User: The target is an SHSP domain-containing protein from Bacillaceae, possibly just one domain of it.

Target sequence: MKKKKQPQNQTLNFDLVEKWLENFFLDPLTSYFDQTQFQIDLYETEKQWIVEAILSEFEASEIKVFIEEKKLTISALQYPPTADQNKKMRSIEFPFLVTTQEVSAAFSNGILEIFISKTEKGSGKNRFITLP

Starting minibinder, 69 residues: SKEERAKIRRGKNLFFAIRRGVAAGNVKRADVDAFLAVYDDILSDPESSEFARRAMTDYYPVVVALLAQ

Folding the sequences together gives this model.
């Protein structure tokens, strides 16, 4: 029995992603948002891309991760909600549809890790990523 | 590994500290020495990933060019 191909399947261009990562490392805006919001670092392994966000002033319940097409958004709002100045947000625009990949997350010791599989596919739908 | 990711993060932070120092006309030798130590640590370790090596080889020539200004 053959799997039905999804209309939103994408072919990953790893060379394009590699060049995109180089630009992220060198971009002065990376440093600016690291200093004004929170630090984000990007890594690549054989099977995954990894997003790390340094959110040591927040608890897991205060963090939301949302993916929408190519965009991954990390939001943190420190309780109580009436403390206006403890809201932080950053987005990363990938050169591929992140929604079509399997994505998982973990938060421990103040570090949010988001794992984007190169090989395992996701639903293709815009969604929040569960923090365990 | 998480250890390797921490090394790469340190290299990135030192790179941007050096860039800021050059722009301000006040480069700290300690930042340069620390960056070169991270660079050497990653490139001399046979267990370093291709990604870690690539990240350091992307930063290194930019640091050299910045310091030559």
């Amino acid at each position: 029995m053959k799997k039905k191909k999804q209309p939103q399947n994408q072919t990953l261009n790893f060379d394009l992603v590699e060049k995109w990562l180089e630009n992220f490392f060198l971009d002065p805006l990376t440093s600016y948002f690291d200093q004004t919001q929170f630090q984000i670092d990007l890594y690549e392994t054989e099977k995954q891309w990894i997003v790390e966000a340094i959110l040591s002033e927040f608890e897991a319940s205060e963090i939301k991760v949302f993916i929408e097409e190519k965009k991954l958004t990390i939001s943190a709002l420190q309780y109580p909600p009436t403390a206006d100045q403890n809201k932080k947000m950053r987005s990363i625009e990938f050169p591929f549809l992140v929604t079509t990949q399997e994505v998982s997350a973990a938060f421990s010791n103040g570090i949010l890790e988001i794992f984007i599989s190169k090989t395992e596919k996701g639903s293709g739908k815009n969604r929040f990523i569960t923090l365990p | 590994s998480k250890e390797e990711r921490a090394k790469i993060r340190r290299g990135k932070n030192l790179f941007f500290a050096i860039r800021r120092g050059v722009a301000a006309g006040n480069v700290k030798r300690a930042d340069v020495d620390a960056f070169l130590a991270v660079y050497d640590d990653i490139l001399s370790d046979p267990e370093s990933s291709e990604f870690a090596r690539r990240a350091m080889t992307d930063y290194y020539p930019v640091v050299v060019a910045l310091l030559a200004q």

Where does the binder sit?

Reply: Its first and third helices cover a helical stretch of the target, including hydrophobic Phe25 and Leu26, and strands carrying Tyr43 and the acidic Asp41, Glu52 and Glu113. All structures and effects on binding here are computed by a predictive model, not measured.

User: What does Phe51Ser do to the binder?

Reply: Phe51, in helix 3, rests against target Phe25, Tyr43 and Glu44. Serine is predicted to weaken binding greatly and leaves no reliable pose. It is probably too small and polar to replace the ring.

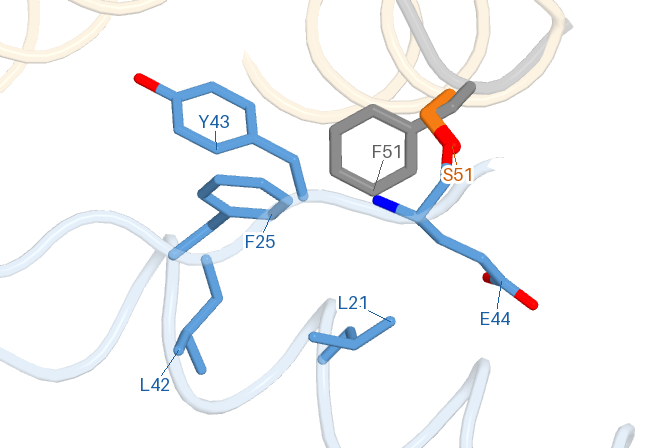
Phe51Ser overlaid on the parent pose, with the old side chain gray, the new one orange, and target residues including Phe25 and Tyr43 blue. Each close-up shows one of several predicted models, with close polar atoms joined by dashes; the text follows the consensus of the predictions, so the two can differ.

User: And Phe51His?

Reply: This keeps a ring beside the same target residues, yet the mutant scores far below the parent sequence. Its placement is uncertain, perhaps because histidine is too polar for this patch.

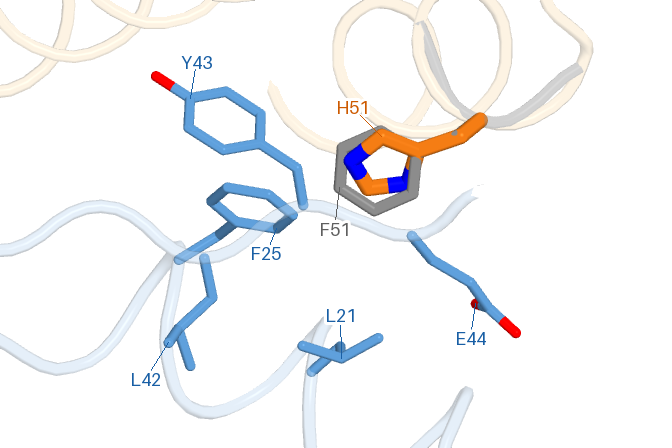
Phe51His on the parent pose, near target Phe25, Tyr43 and Glu44.

User: What about Lys12Ala + Phe51Ile?

Reply: Besides the ring, this replaces Lys12 in helix 1, which forms salt bridges with target Asp34 and Asp41 and hydrogen-bonds to the Ile40 backbone. The mutant is a far poorer predicted binder. No dependable complex emerges, and either loss could be responsible.

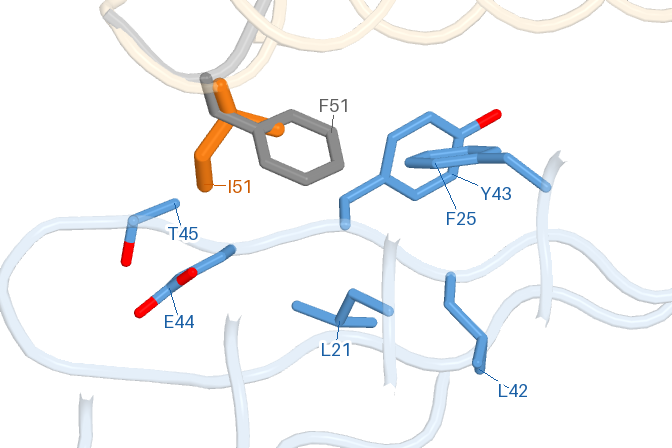
Phe51Ile on the parent pose, near target Phe25 and Tyr43.

User: How does Phe16Gln fare?

Reply: Phe16, in helix 1, touches target Phe25, Leu26, Asp27 and Ser31. The change is predicted to strengthen binding, and this mutant becomes the parent sequence. Gln16 keeps the Ser31 contact and hydrogen-bonds to target Asp34. Elsewhere, binder Val62 meets target Leu26, while binder Arg5 loses target Ile50. An amide may suit these polar neighbours better than a ring.

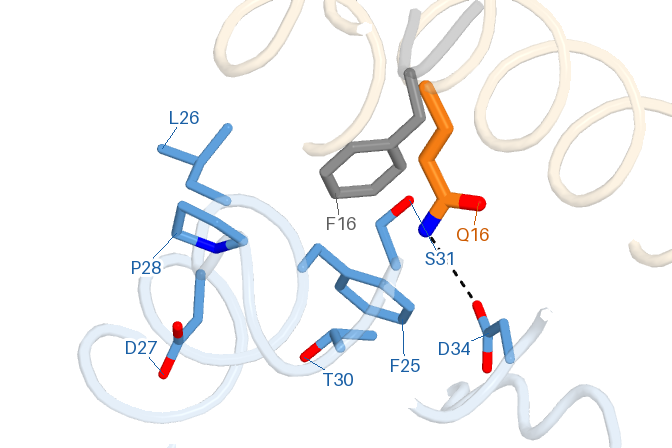
Phe16Gln with target Phe25, Leu26, Ser31 and Asp34.

User: What happens with Lys12Thr?

Reply: Lys12 links target Asp34, Asp41 and the Ile40 backbone. Threonine is expected to reduce affinity sharply, and the binder cannot be placed with confidence. A short, neutral side chain presumably cannot bridge the two acids.

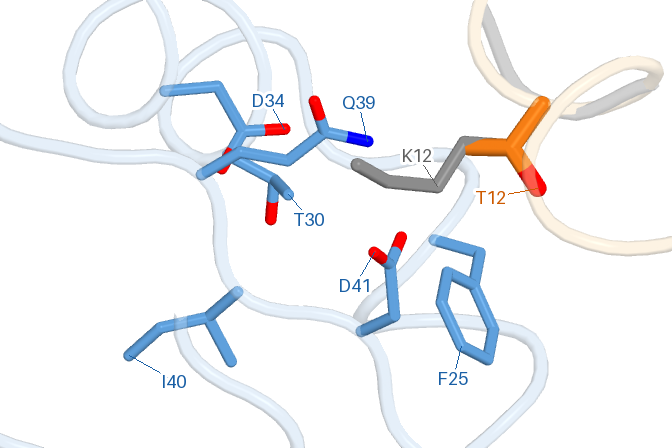
Lys12Thr on the parent pose, near target Asp34, Ile40 and Asp41.

User: And Arg20Trp + Phe51Tyr?

Reply: Arg20, in helix 1, lies against target Gln35, and Phe51 against target Phe25, Tyr43 and Glu44. The pair is predicted to be very harmful. With no trustworthy pose, tryptophan's bulk and tyrosine's added hydroxyl both remain possible causes.

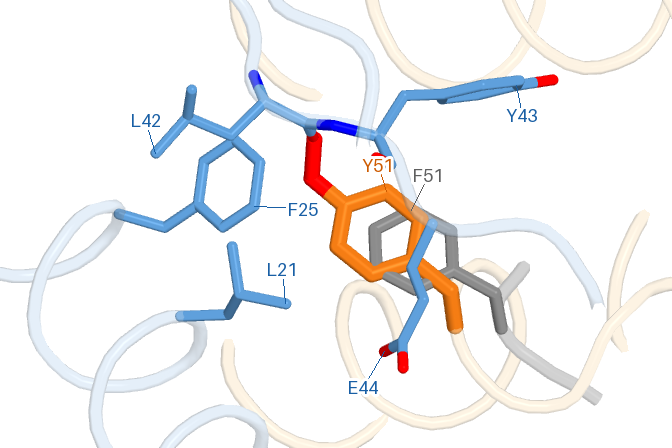
Phe51Tyr with target Phe25, Tyr43 and Glu44.

User: What about Arg9Ser + Lys12Met?

Reply: Arg9, in helix 1, contacts target Gln39, Asp41 and Ile54 and forms a salt bridge with Glu52, while Lys12 pairs with the two target aspartates. This mutant scores far below the parent sequence. It has no settled pose, plausibly because two positive charges vanish opposite an acidic surface.

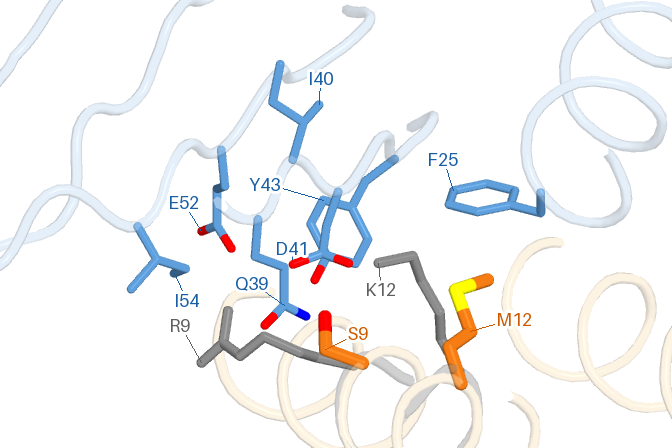
Arg9Ser + Lys12Met on the parent pose, near target Asp41 and Glu52.

User: What does Lys2Arg + Pro61Glu do?

Reply: Lys2, in helix 1, only grazes target Glu113, and Pro61, in helix 3, has no consistent target contact. Together the changes are predicted to be helpful, and both enter the parent sequence. Arg2 forms a salt bridge with Glu113, binder Arg5 regains target Ile50, and Glu61 makes no lasting contact. Arginine's reach may help, or removing proline may steady the helix, but the two cannot be separated.

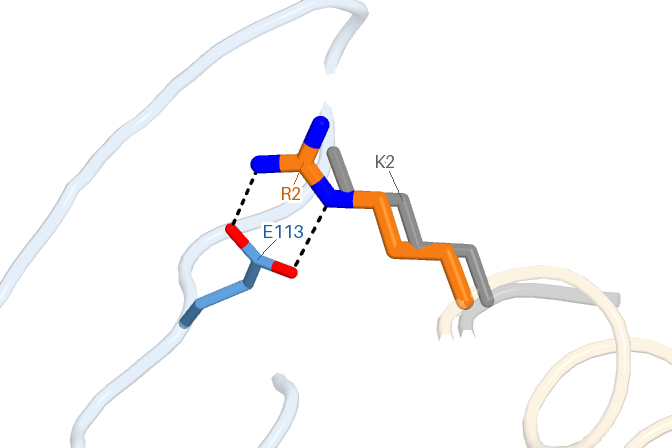
Lys2Arg with target Glu113.

User: How about Ala55Val + Tyr59Ile?

Reply: Both sit in helix 3 against target Phe25, and Tyr59 also touches target Leu26. The mutant is a better predicted binder and becomes the parent sequence. Val55 and Ile59 both contact Phe25, though position 59 loses Leu26. Binder Ile8 and Lys12 now reach Phe25 too, and Phe51 reaches target Leu21. The branched pair may let the helices settle more closely around this hydrophobic patch.

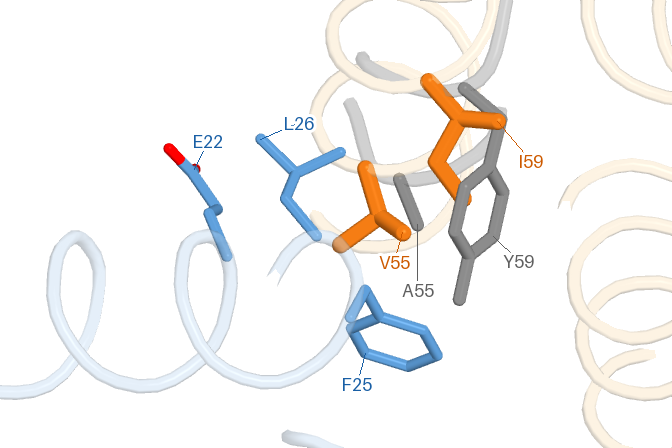
Ala55Val + Tyr59Ile with target Glu22, Phe25 and Leu26.

User: And Arg5Lys + Phe51Asn?

Reply: Arg5, in helix 1, forms salt bridges with target Glu52 and Glu113, touches Ile50 and Tyr43, and hydrogen-bonds to Tyr43 through its own backbone. Phe51 sits among target Leu21, Phe25, Tyr43 and Glu44. Binding is predicted to weaken greatly, with no convincing pose. Asparagine probably fills the ring's place poorly, though lysine may contribute too.

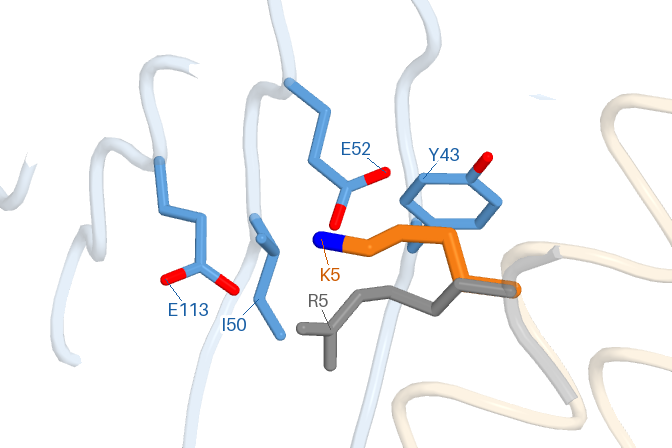
Arg5Lys on the parent pose, near target Tyr43, Glu52 and Glu113.

User: What does Lys12Val do?

Reply: Lys12 now touches target Phe25 as well as its polar partners. Valine scores far below it, and the binder's position becomes uncertain. Hydrophobic contact apparently cannot replace the long, charged side chain.

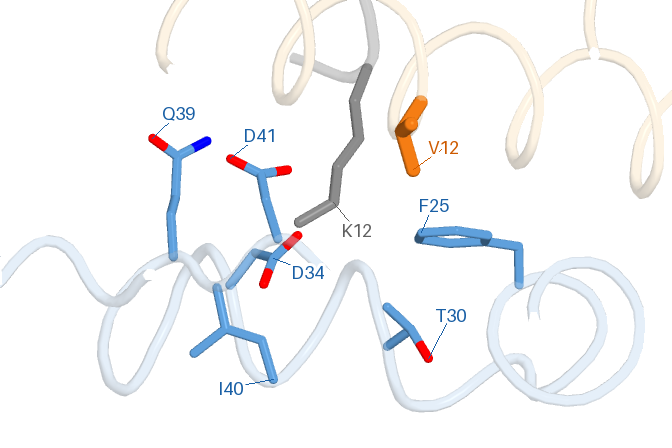
Lys12Val with target Phe25, Asp34 and Asp41.

User: What about Arg2Asn + Gln16Asn?

Reply: Arg2 pairs with target Glu113, and Gln16 meets target Ser31 and Asp34. These changes are expected to reduce affinity greatly. No reliable arrangement is found, and either shorter side chain might fall short of its partner.

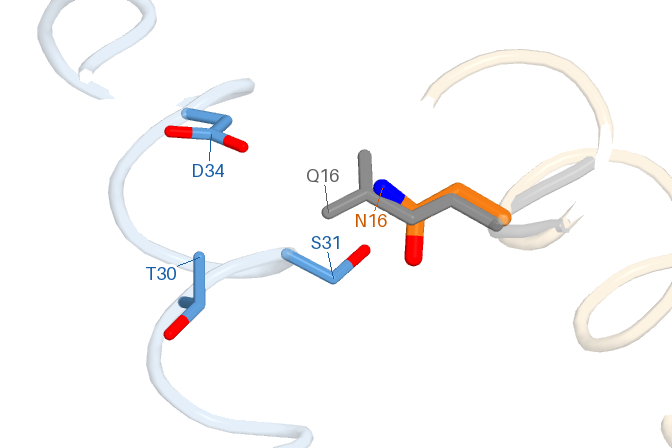
Gln16Asn on the parent pose, near target Ser31 and Asp34.

User: How does Arg9Lys fare?

Reply: Arg9 lies across target Gln39, Asp41 and Ile54 and pairs with Glu52. Although lysine keeps the charge, it is predicted to be very harmful, leaving the pose unresolved. This suggests that arginine's reach, or its flat group with several hydrogen-bond donors, matters beyond charge.

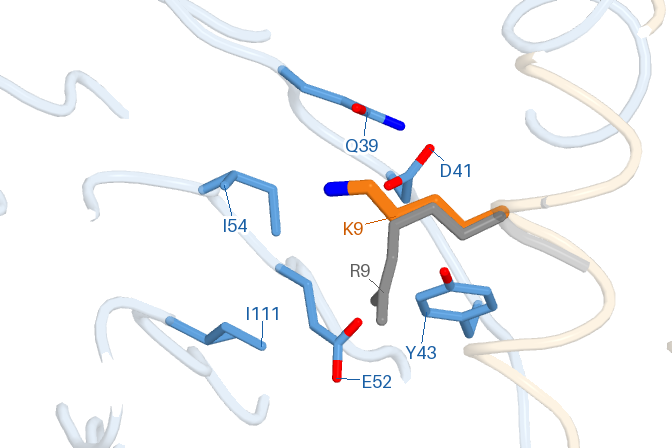
Arg9Lys on the parent pose, near target Asp41, Glu52 and Ile54.

User: And Arg2Lys + Arg5Lys?

Reply: Both arginines pair with target Glu113, and Arg5 also with target Glu52. The mutant is a much poorer predicted binder and lacks a clear pose. Earlier designs dock with Lys2, so position 5 is the likelier cause, though it is not changed alone.

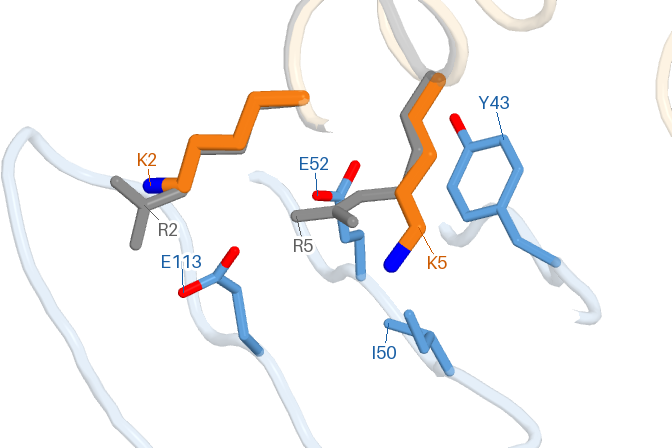
Arg2Lys + Arg5Lys on the parent pose, near target Glu52 and Glu113.

User: What happens with Phe15Ile + Phe51Trp?

Reply: Phe15, in helix 1, leans on target Leu26, and Phe51 occupies the patch by target Phe25 and Tyr43. The pair scores far below the parent sequence, without a credible complex. Tryptophan may be too large, or isoleucine may cover Leu26 poorly.

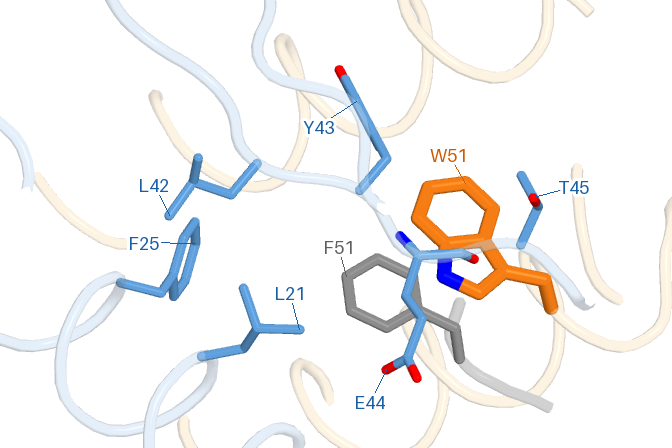
Phe51Trp with target Leu21, Phe25 and Tyr43.

User: What about Arg9Gln + Asn13Asp?

Reply: Arg9 pairs with target Glu52, and Asn13, one helical turn along, hydrogen-bonds to target Gln39. Affinity is expected to fall steeply, and the docking is uncertain. Removing a positive charge while adding a negative one probably suits this acidic surface badly.

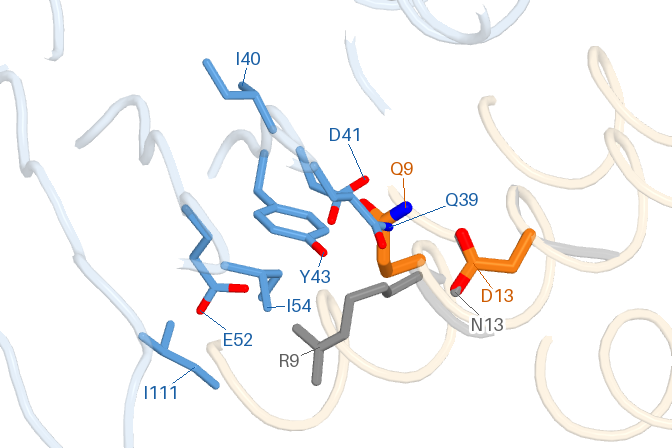
Arg9Gln + Asn13Asp on the parent pose, near target Gln39, Asp41 and Glu52.

User: And Lys12His + Asp58Tyr?

Reply: Lys12 bridges target Asp34 and Asp41, while Asp58, in helix 3, sits near the like-charged target Glu22. The changes are predicted to weaken binding severely, with no firm placement. Losing lysine's salt bridges likely outweighs any relief of repulsion, and tyrosine's own effect is unknown.

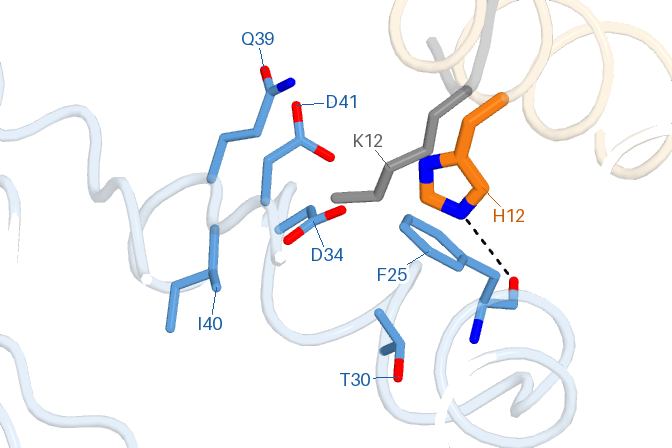
Lys12His with target Asp34, Ile40 and Asp41.

User: What does Ile8Lys + Phe51Ile do?

Reply: Ile8, in helix 1, and Phe51 both touch target Phe25 and Tyr43. This mutant scores far below the parent sequence. It cannot be reliably positioned, perhaps because the hydrophobic cluster gains a charge and loses a ring.

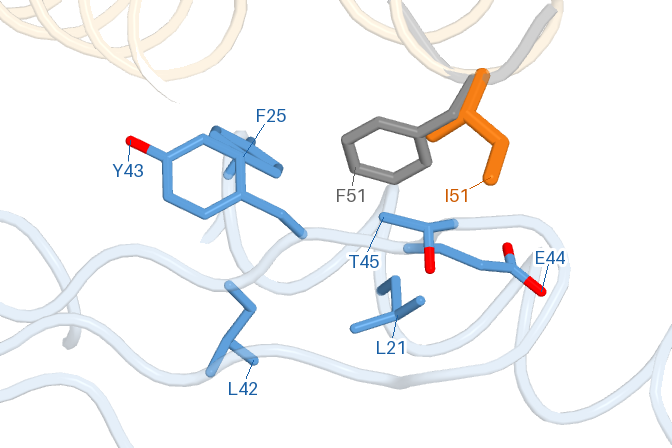
Phe51Ile on the parent pose, near target Leu21, Phe25 and Tyr43.

User: Which design is best overall?

Reply: The one carrying Lys2Arg + Phe16Gln + Ala55Val + Tyr59Ile + Pro61Glu. It is a far better predicted binder than the start, with a confidently modelled interface.

Its sequence: SREERAKIRRGKNLFQAIRRGVAAGNVKRADVDAFLAVYDDILSDPESSEFARRVMTDIYEVVVALLAQ

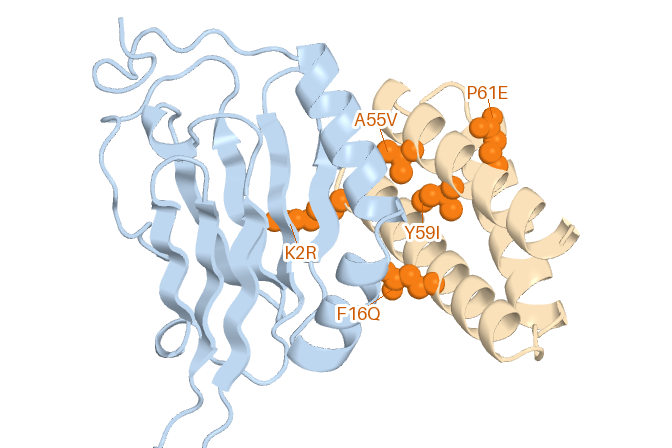
The final complex, with the target pale blue, the binder pale orange, and side chains that differ from the start as orange spheres.

User: What does this target want from a binder?

Reply: The predictions favor long, positive side chains on helix 1 facing the target's acids: Arg5 and Arg9 at Glu52, Arg2 and Arg5 at Glu113, and Lys12 between Asp34 and Asp41. Single changes support Arg9 and Lys12 most directly, along with polar Gln16 beside target Ser31 and Asp34.

Around target Phe25, they favor a hydrophobic cluster of binder Phe51, Ile8, Val55 and Ile59, the last two supported only as a pair. Every mutant replacing Phe51 scores far lower, although only serine and histidine are tested alone.

The predictions argue against shortening or neutralizing Lys12, putting small or polar residues in Phe51's place, and treating lysine as interchangeable with arginine opposite target Glu52.